How does a binder hold a surface that is greasy in one place and charged in the next? The target, a DUF4176 domain-containing protein from Bacillota, poses this problem. Its strands offer hydrophobic side chains, while the neighboring loops present lysines, acidic residues and backbone groups that need polar partners if they are taken away from water.

Target sequence: MAKQLLPNGSVVTLKGATKKLMTIGIEVEMEGDEKTYDYIAIPYPEGYIDSETMFLFMQEDIENVSFVGFVDAEMQVFRTALEETDENDAEKESDS

The binder is a nanobody (VHH), with three binding loops called CDR1, CDR2 and CDR3.

Starting design: QVQLVESGGGLVQPGGRLRLSCAASGFDAILSSMQWYRQSPGTERELVAAISGMGVLTDYGDSVKGRFTISRDNAKTTVYLEMNSLKPEDTATYYCSAKLLYDRYWGRGTQVTVSS

Here is the predicted structure of the unmutated complex.
Amino acid sequence: MAKQLLPNGSVVTLKGATKKLMTIGIEVEMEGDEKTYDYIAIPYPEGYIDSETMFLFMQEDIENVSFVGFVDAEMQVFRTALEETDENDAEKESDS
Amino acid sequence: QVQLVESGGGLVQPGGRLRLSCAASGFDAILSSMQWYRQSPGTERELVAAISGMGVLTDYGDSVKGRFTISRDNAKTTVYLEMNSLKPEDTATYYCSAKLLYDRYWGRGTQVTVSS
């Protein structure tokens, strides 16, 4: 199933932690890592501190959403594109 | 605010293996990046391996690439260093380190001795 990801600028907390994080990227690929992550985030309210203080995680890692970021028509087009990509990948995996 | 407890050091023969553990506790410890450093007498402390908060990204010192593996448990509170193909040159005190936001924390160190 395609998942509906939070827009950039959303503020969340992760399971096992209380520190708020602000999302700054969606469907993130890291060089040297085969996995695509749903989000990359930085600490809230501090913002970017350094490369050691950035967080990659999946939708299911989120405990609470404190704020949903800005959404307009441009964001909805982006979400639709992400859903089509996820559906195509799922169809490829189900060919046996 | 993050506390670190190391374990797993000891004496091992060349070619042997050891597994070091570092348990992190405290508020938001799972968000800390964590590292292993080592220091032999008369040398500067050197980075051995690093793992990001949430356990996604890893990095290694050149001298240990392919022999050592850093990992984080499912709860993200314990970091491991699997050390294979150990050499006498790996003999050192190994220190666990954690960074959370602006602060860096250190463990007390654990001795690894590779000798026949």
């Amino acid at each position: 199933m395609a998942k509906q990801l939070l827009p950039n600028g959303s503020v969340v907390t992760l399971k096992g932690a209380t520190k708020k994080l602000m999302t700054i990227g969606i469907e993130v690929e890291m060089e040297g890592d085969e996995k695509t992550y749903d989000y990359i985030a930085i600490p809230y309210p501090e913002g970017y501190i350094d490369s050691e203080t950035m967080f990659l995680f999946m939708q299911e890692d989120i405990e609470n959403v404190s704020f949903v970021g800005f959404v307009d028509a441009e964001m909805q087009v982006f979400r639709t594109a992400l859903e089509e990509t996820d559906e195509n990948d799922a169809e490829k995996e189900s060919d046996s | 605010q993050v506390q670190l407890v190391e374990s797993g050091g000891g004496l091992v023969q060349p070619g042997g293996r050891l597994r070091l553990s570092c348990a992190a506790s405290g508020f938001d410890a799972i968000l800390s990046s964590m590292q292993w450093y080592r220091q032999s007498p008369g040398t500067e402390r050197e980075l051995v391996a690093a793992i990001s908060g949430m356990g996604v990204l890893t990095d290694y010192g050149d001298s240990v690439k392919g022999r050592f593996t850093i990992s984080r448990d499912n709860a993200k509170t314990t970091v491991y260093l699997e050390m294979n193909s150990l050499k006498p040159e790996d003999t050192a005190t190994y220190y666990c380190s954690a960074k959370l936001l602006y602060d860096r924390y250190w463990g007390r160190g654990t001795q690894v001795t590779v000798s026949s």

Numbering runs sequentially along each chain and follows no antibody scheme. All structures and outcomes here are computed, and no binding has been measured. Each trial mutates the binder and is compared with the baseline, the best design up to that point.

## Trial 1: Positions 28 and 31

In CDR1, Asp28 hydrogen-bonds to the target's Thr18 and to the backbone of Thr18 and Lys19, resting against both and Ala17. The binder's Leu31 lies against target Ala17, Lys19 and Phe55. What follows from mutating aspartate 28 to tyrosine and leucine 31 to serine?

Prediction: The modelled interface deteriorates sharply, and the binder has no reliable placement. Losing an acceptor for backbone hydrogen bonds, a hydrophobic contact, or both could explain this.

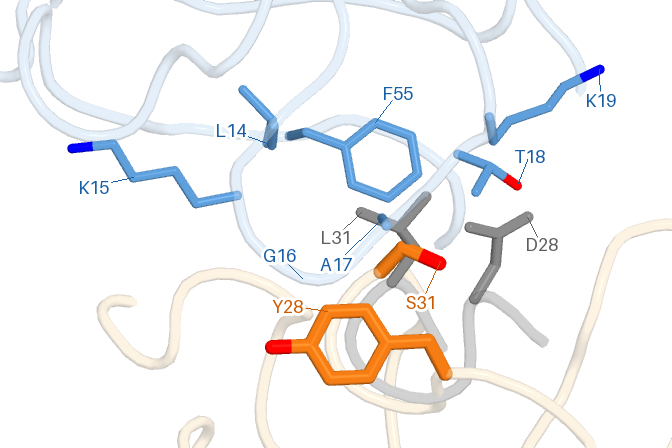
Aspartate 28 to tyrosine and leucine 31 to serine, laid onto the baseline pose, with old side chains gray, new ones orange and target residues, including Thr18, Lys19 and Phe55, blue. Dashes in these pictures mark polar contacts in a single prediction; the text follows the consensus of the predictions, so the two can differ.

## Trial 2: Positions 102 and 104

In CDR3, Tyr102 leans on the target's Glu46 and Ile49, and Arg104 forms a salt bridge with target Glu52. How do tyrosine 102 to aspartate and arginine 104 to lysine fare?

Prediction: The modelled interaction gets weaker. Neither new residue keeps a steady contact, the binder's Lys99 loses its salt bridges, and its Leu57 leaves target Leu56. An aspartate may be repelled by this acidic loop, and lysine may not reproduce arginine's geometry.

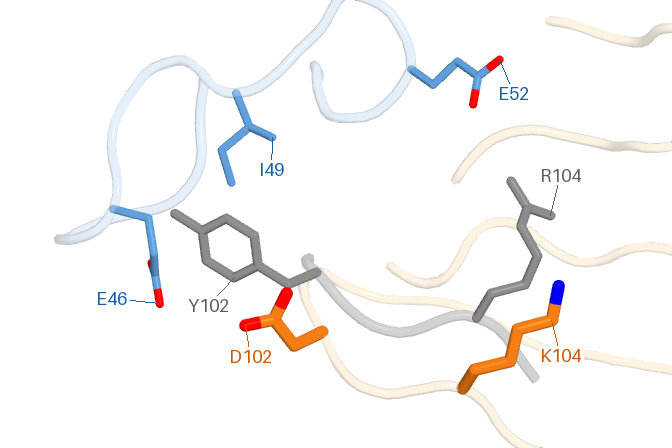
Tyrosine 102 to aspartate and arginine 104 to lysine, beside target Glu46, Ile49 and Glu52.

## Trial 3: Positions 28 and 31

The binder's Asp28 bonds to the target's Thr18–Lys19 backbone, while its Leu31 reaches target Phe55. What about aspartate 28 to phenylalanine with leucine 31 to valine?

Prediction: The modelled interaction becomes much weaker, with no dependable pose. Position 31 stays hydrophobic this time, which casts suspicion on the lost carboxylate, although the shorter valine may also contribute.

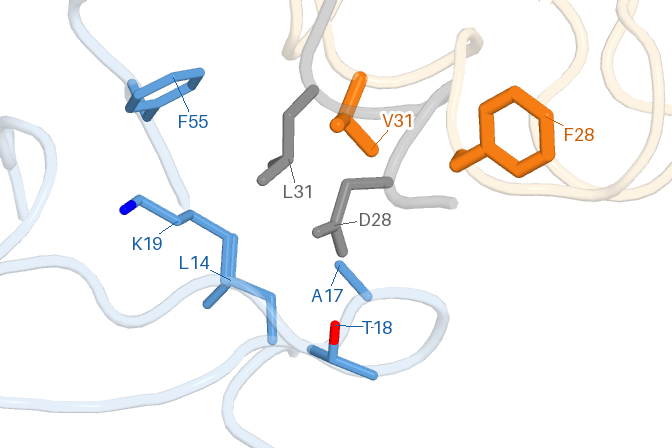
Aspartate 28 to phenylalanine and leucine 31 to valine, laid onto the baseline pose near target Thr18, Lys19 and Phe55.

## Trial 4: Positions 30 and 57

Ile30 in CDR1 touches the target's Ala17, and Leu57 in CDR2 sits against target Met30 and Leu56. What happens with isoleucine 30 to glutamate and leucine 57 to phenylalanine?

Prediction: The modelled interface deteriorates greatly. Both new residues keep the old partners, and the binder's Ser33 gains a hydrogen bond to the backbone of target Glu52. However, the binder's Asp28 loses its backbone bonds to target Thr18 and Lys19, suggesting that the added charge or bulk displaces CDR1.

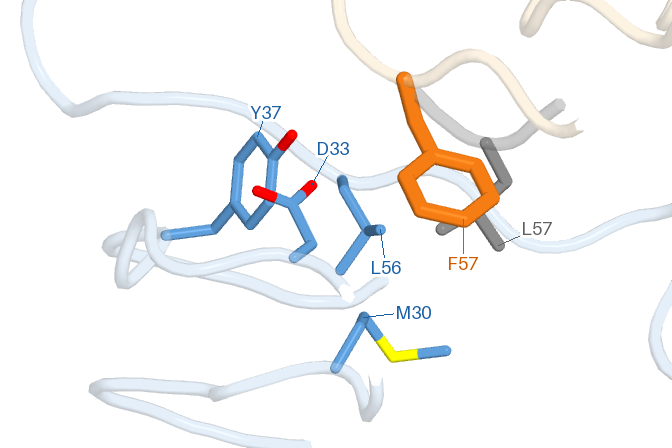
Leucine 57 to phenylalanine, with target Met30, Tyr37 and Leu56.

## Trial 5: Positions 33 and 54

Ser33 in CDR1 grazes the target's Glu52, and Met54 in CDR2 contacts target Leu14. What comes of serine 33 to alanine and methionine 54 to leucine?

Prediction: The result is a weaker modelled interaction. Ala33 still grazes target Glu52, while Leu54 keeps target Leu14 and adds Phe57. These contacts do not explain the decline.

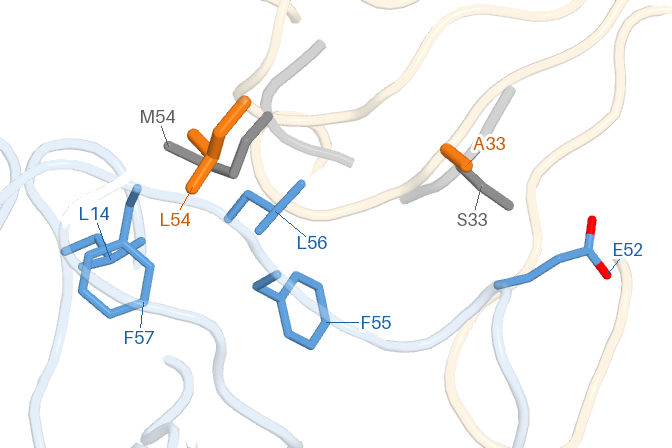
Serine 33 to alanine and methionine 54 to leucine, near target Leu14, Glu52 and Phe57.

## Trial 6: Positions 30 and 54

The binder's Ile30 and Met54 cover target Ala17 and Leu14, respectively. How does the complex respond to isoleucine 30 to alanine and methionine 54 to glycine?

Prediction: A large deterioration of the modelled interface leaves the pose uncertain. Both mutations remove hydrophobic surface, and glycine may also loosen CDR2.

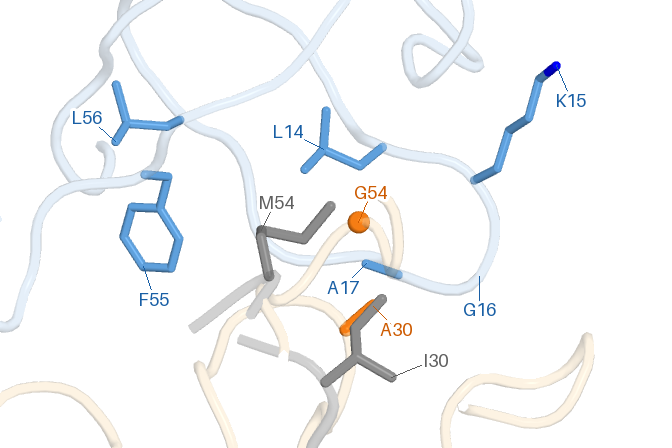
Isoleucine 30 to alanine and methionine 54 to glycine, near target Leu14 and Ala17.

## Trial 7: Positions 54 and 99

Lys99 in CDR3 forms salt bridges with the target's Asp50 and Glu52, and the binder's Met54 meets target Leu14. What do methionine 54 to serine and lysine 99 to arginine do?

Prediction: The modelled interaction gets far weaker, and no convincing pose emerges. Arginine preserves the charge, so the small, polar serine facing a leucine is a plausible cause, though arginine's shape could matter too.

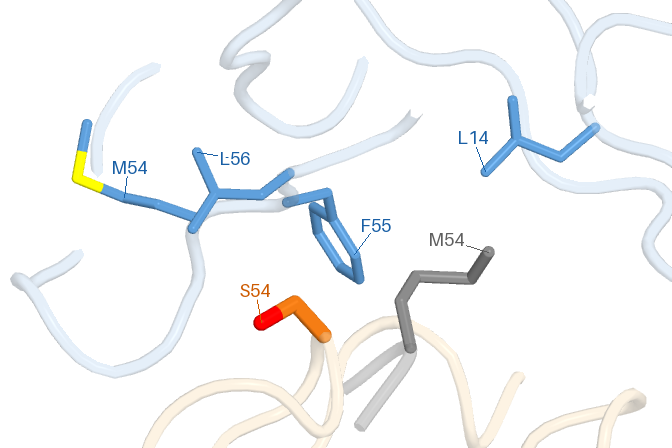
Methionine 54 to serine, with target Leu14, Phe55 and Leu56.

## Trial 8: Positions 28 and 57

The binder's Asp28 bonds to the target's Thr18–Lys19 backbone, and its Leu57 nestles against target Met30 and Leu56. Where do aspartate 28 to alanine and leucine 57 to aspartate lead?

Prediction: The modelled interface deteriorates severely, and the binder finds no trustworthy position. Alanine's side chain cannot hydrogen-bond, and aspartate puts a charge against greasy residues. Either could be enough.

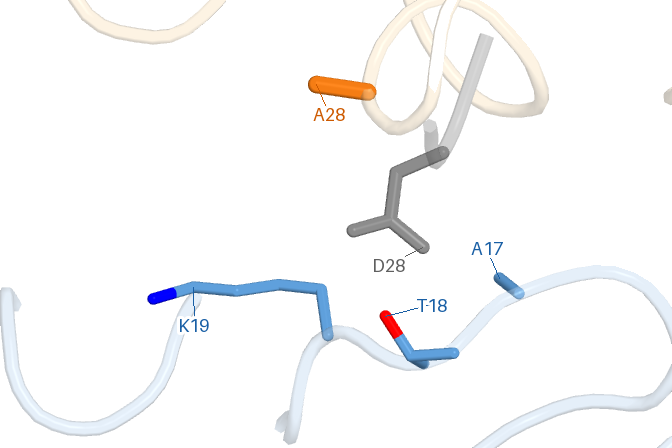
Aspartate 28 to alanine, laid onto the baseline pose beside target Ala17, Thr18 and Lys19.

## Trial 9: Positions 32 and 100

Neither Ser32 in CDR1 nor Leu100 in CDR3 makes a steady contact with the target. What is the effect of serine 32 to alanine and leucine 100 to tyrosine?

Prediction: The modelled interface improves, and both mutations enter the baseline. Ala32 has no steady partner, and Tyr100 only brushes target Lys19.

Elsewhere, the binder's Gln35 gains a hydrogen bond to target Glu52, and its Met54 reaches target Asp61. Its Lys99 trades the Glu52 salt bridge for packing, while its Asp28 stops packing against target Thr18 and Lys19 but keeps its hydrogen bonds. The benefit may be indirect, through the way the loops settle.

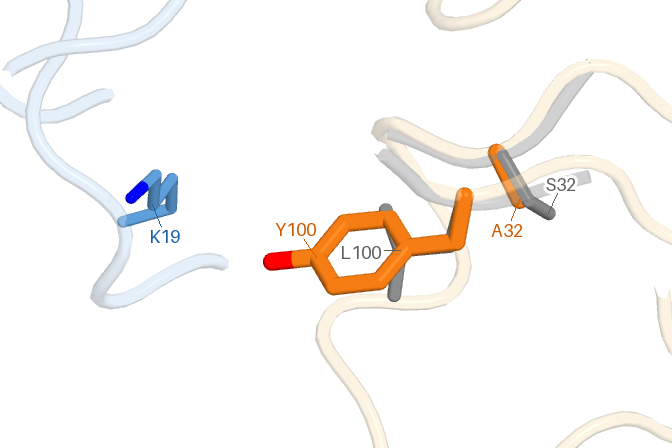
Serine 32 to alanine and leucine 100 to tyrosine, with target Lys19.

## Trial 10: Positions 30 and 56

Val56 in CDR2 fits against the target's Tyr37 and Leu56, and the binder's Ile30 touches target Ala17. How do isoleucine 30 to alanine and valine 56 to isoleucine compare with the baseline?

Prediction: The modelled interaction gets weaker. Ile56 keeps the same partners, but Ala30 only skims target Gly16, and the binder's Met54 leaves target Asp61. Reduced coverage of Ala17 is one possible cause.

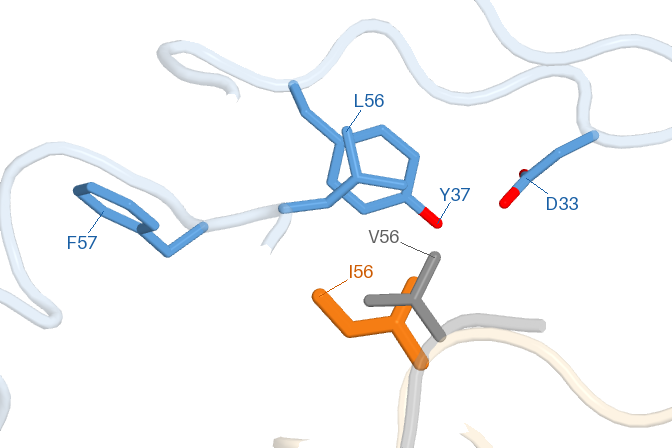
Valine 56 to isoleucine, with target Tyr37, Leu56 and Phe57.

## Trial 11: Positions 30 and 104

The binder's Ile30 rests on target Ala17, and its Arg104 pairs with target Glu52. What if isoleucine 30 to alanine comes with arginine 104 to glutamate?

Prediction: The modelled interface deteriorates steeply. Ala30 again skims target Gly16, and Glu104 has no steady partner. The binder's Lys99 regains its bridge to target Glu52, but its Gln35, Met54 and Leu57 each lose a contact. The larger drop than in trial 10 suggests repulsion between Glu104 and the target's acidic loop.

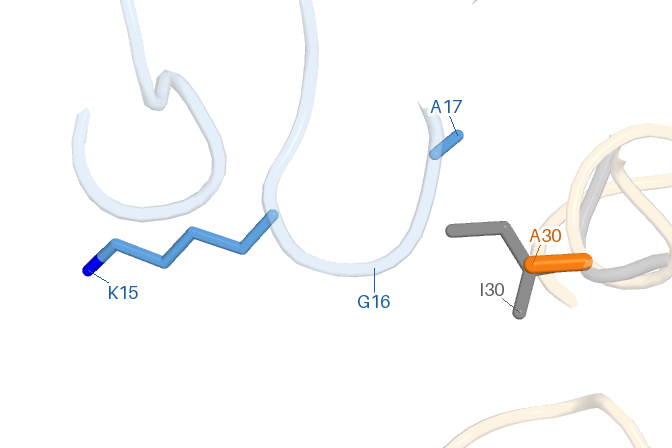
Isoleucine 30 to alanine, beside target Lys15, Gly16 and Ala17.

## Trial 12: Positions 28 and 104

The binder's Asp28 bonds to the target's Thr18–Lys19 backbone, and its Arg104 bridges to target Glu52. What results from aspartate 28 to tryptophan and arginine 104 to leucine?

Prediction: The modelled interaction is far weaker, with no well-defined pose. Two polar attachments disappear together, and hydrophobic bulk apparently cannot make up for them.

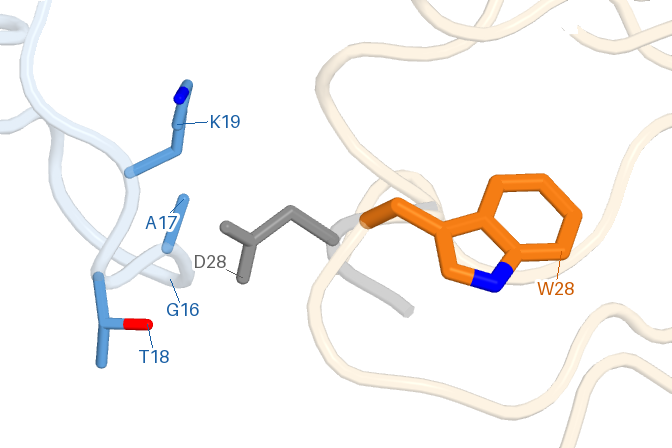
Aspartate 28 to tryptophan, near target Ala17, Thr18 and Lys19.

## Trial 13: Positions 35 and 101

The binder's Gln35 hydrogen-bonds to target Glu52, while Leu101 in CDR3 lies among target Lys19, Pro43 and Ile49. How do glutamine 35 to histidine and leucine 101 to asparagine turn out?

Prediction: The modelled interface deteriorates. His35 keeps the hydrogen bond, though the binder's Lys99 stops packing against target Glu52. Asn101 retains target Ile49 and bonds to Glu46, but abandons Lys19 and Pro43. That new bond probably does not repay the lost packing.

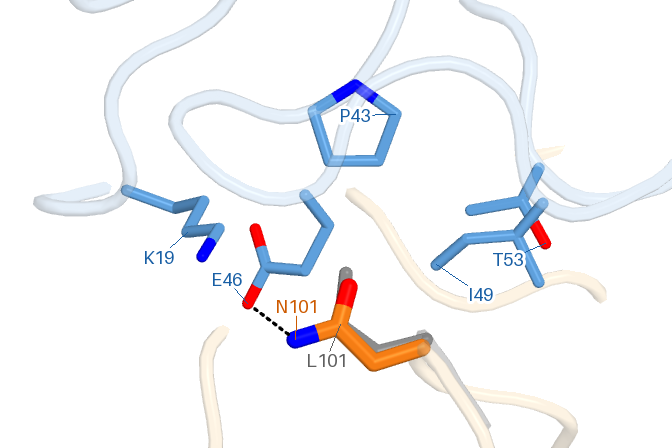
Leucine 101 to asparagine, among target Lys19, Pro43, Glu46 and Ile49.

## Trial 14: Positions 100 and 102

The binder's Tyr100 brushes target Lys19, and its Tyr102 spans target Glu46 and Ile49. What follows from tyrosine 100 to leucine and tyrosine 102 to valine?

Prediction: The modelled interaction gets weaker. Leu100 has no steady contact, and Val102 reaches only target Ile49. The binder's Asp28, Gln35 and Lys99 return to their starting contacts even though Ala32 remains. This hints that Tyr100 drives the rearrangement in trial 9, although the mutation at 102 clouds the comparison.

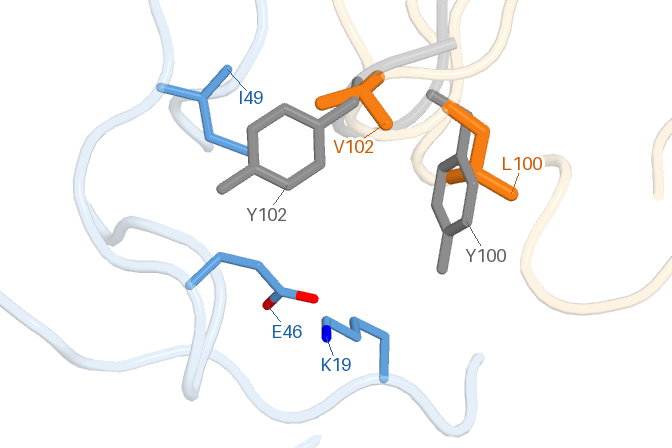
Tyrosine 100 to leucine and tyrosine 102 to valine, with target Lys19, Glu46 and Ile49.

## Trial 15: Positions 33 and 102

The binder's Ser33 lightly touches target Glu52, and its Tyr102 lies against target Glu46 and Ile49. What do serine 33 to glycine and tyrosine 102 to phenylalanine bring?

Prediction: Removing both hydroxyls gives a weaker modelled interaction. Phe102 keeps both partners, but Gly33 has no steady contact, and the binder's Gln35 loses its bond to target Glu52. Ser33 may help organize this polar patch, though tyrosine's hydroxyl could also matter.

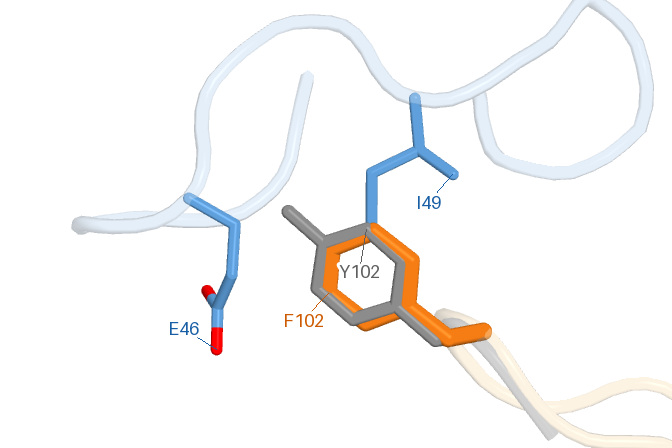
Tyrosine 102 to phenylalanine, beside target Glu46 and Ile49.

## Trial 16: Positions 28 and 53

The binder's Asp28 touches target Ala17 and hydrogen-bonds to Thr18 and the Thr18–Lys19 backbone. Gly53 in CDR2 has no steady partner. What happens with aspartate 28 to glutamate and glycine 53 to proline?

Prediction: The modelled interaction gets stronger, and both mutations join the baseline. Glu28 preserves the hydrogen bonds and adds packing against target Thr18, while Pro53 meets target Phe55. Glutamate's longer reach, proline's new contact and a stiffer CDR2 may each contribute.

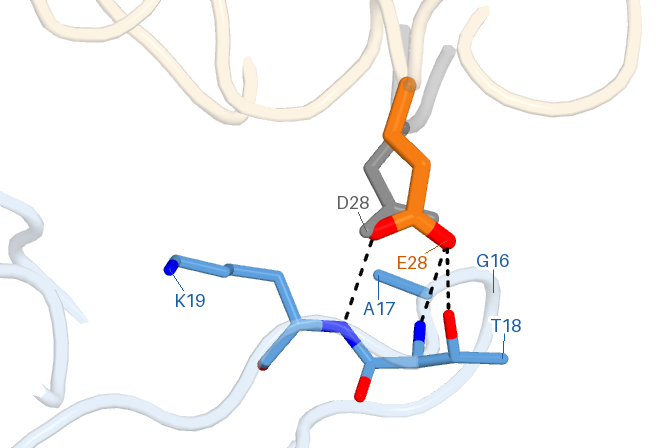
Aspartate 28 to glutamate, beside target Ala17, Thr18 and Lys19.

## Trial 17: Positions 31 and 101

The binder's Leu31 contacts target Ala17, Lys19 and Phe55, and its Leu101 contacts target Lys19, Pro43 and Ile49. How do leucine 31 to isoleucine and leucine 101 to valine fare?

Prediction: The modelled interface deteriorates. Ile31 loses target Ala17, and Val101 gives up its former partners for target Glu46. Both new side chains branch close to the backbone and may fill these spaces less well than leucine.

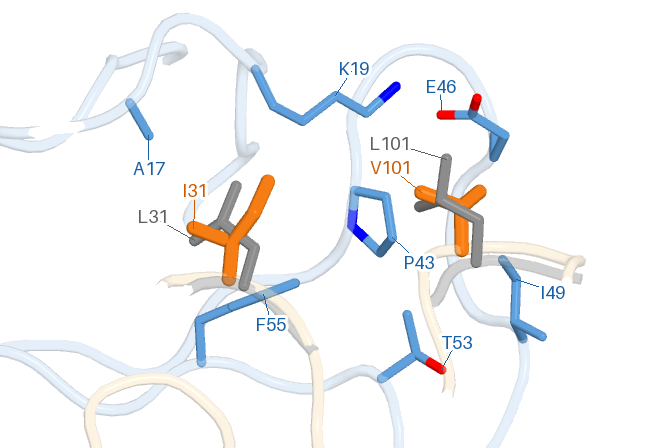
Leucine 31 to isoleucine and leucine 101 to valine, with target Ala17, Lys19, Pro43, Glu46, Ile49 and Phe55.

## What the predictions favor

The best design comes from trial 16 and carries aspartate 28 to glutamate, serine 32 to alanine, glycine 53 to proline and leucine 100 to tyrosine. Its modelled interface is much improved over the start and is predicted with confidence.

Final design: QVQLVESGGGLVQPGGRLRLSCAASGFEAILASMQWYRQSPGTERELVAAISPMGVLTDYGDSVKGRFTISRDNAKTTVYLEMNSLKPEDTATYYCSAKYLYDRYWGRGTQVTVSS

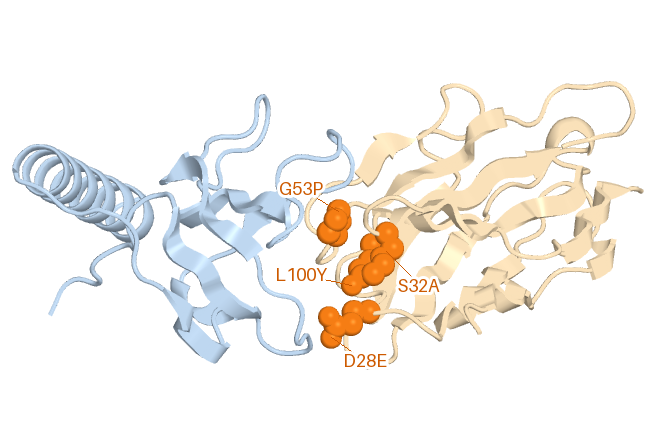
The whole final complex, with the target pale blue, the binder pale orange and side chains that differ from the start as orange spheres.

Because the mutations come in pairs, preferences at single positions are inferences. The predictions favor a carboxylate at binder position 28, facing the target's Thr18–Lys19 backbone. Every variant with an aromatic residue or alanine there lacks a reliable pose.

For the hydrophobic surfaces, they favor leucine at binder position 31 against target Phe55 and at 101 against target Pro43 and Ile49, with Ile30 left in place. In CDR2, Pro53, Met54, Val56 and Leu57 cover the target's Phe55, Leu14, Tyr37, Leu56 and Met30.

At the target's acidic loop, they favor positive and polar partners: the binder's Lys99 for Asp50, and its Arg104, Gln35 and Ser33 for Glu52. The binder's Tyr102 covers target Glu46 and Ile49, while its Ala32 and Tyr100 are kept for a possibly indirect benefit.

The changes to avoid are acidic residues at binder positions 102 and 104, small or polar replacements at the hydrophobic contacts, and anything that pulls position 28 away from the target's backbone.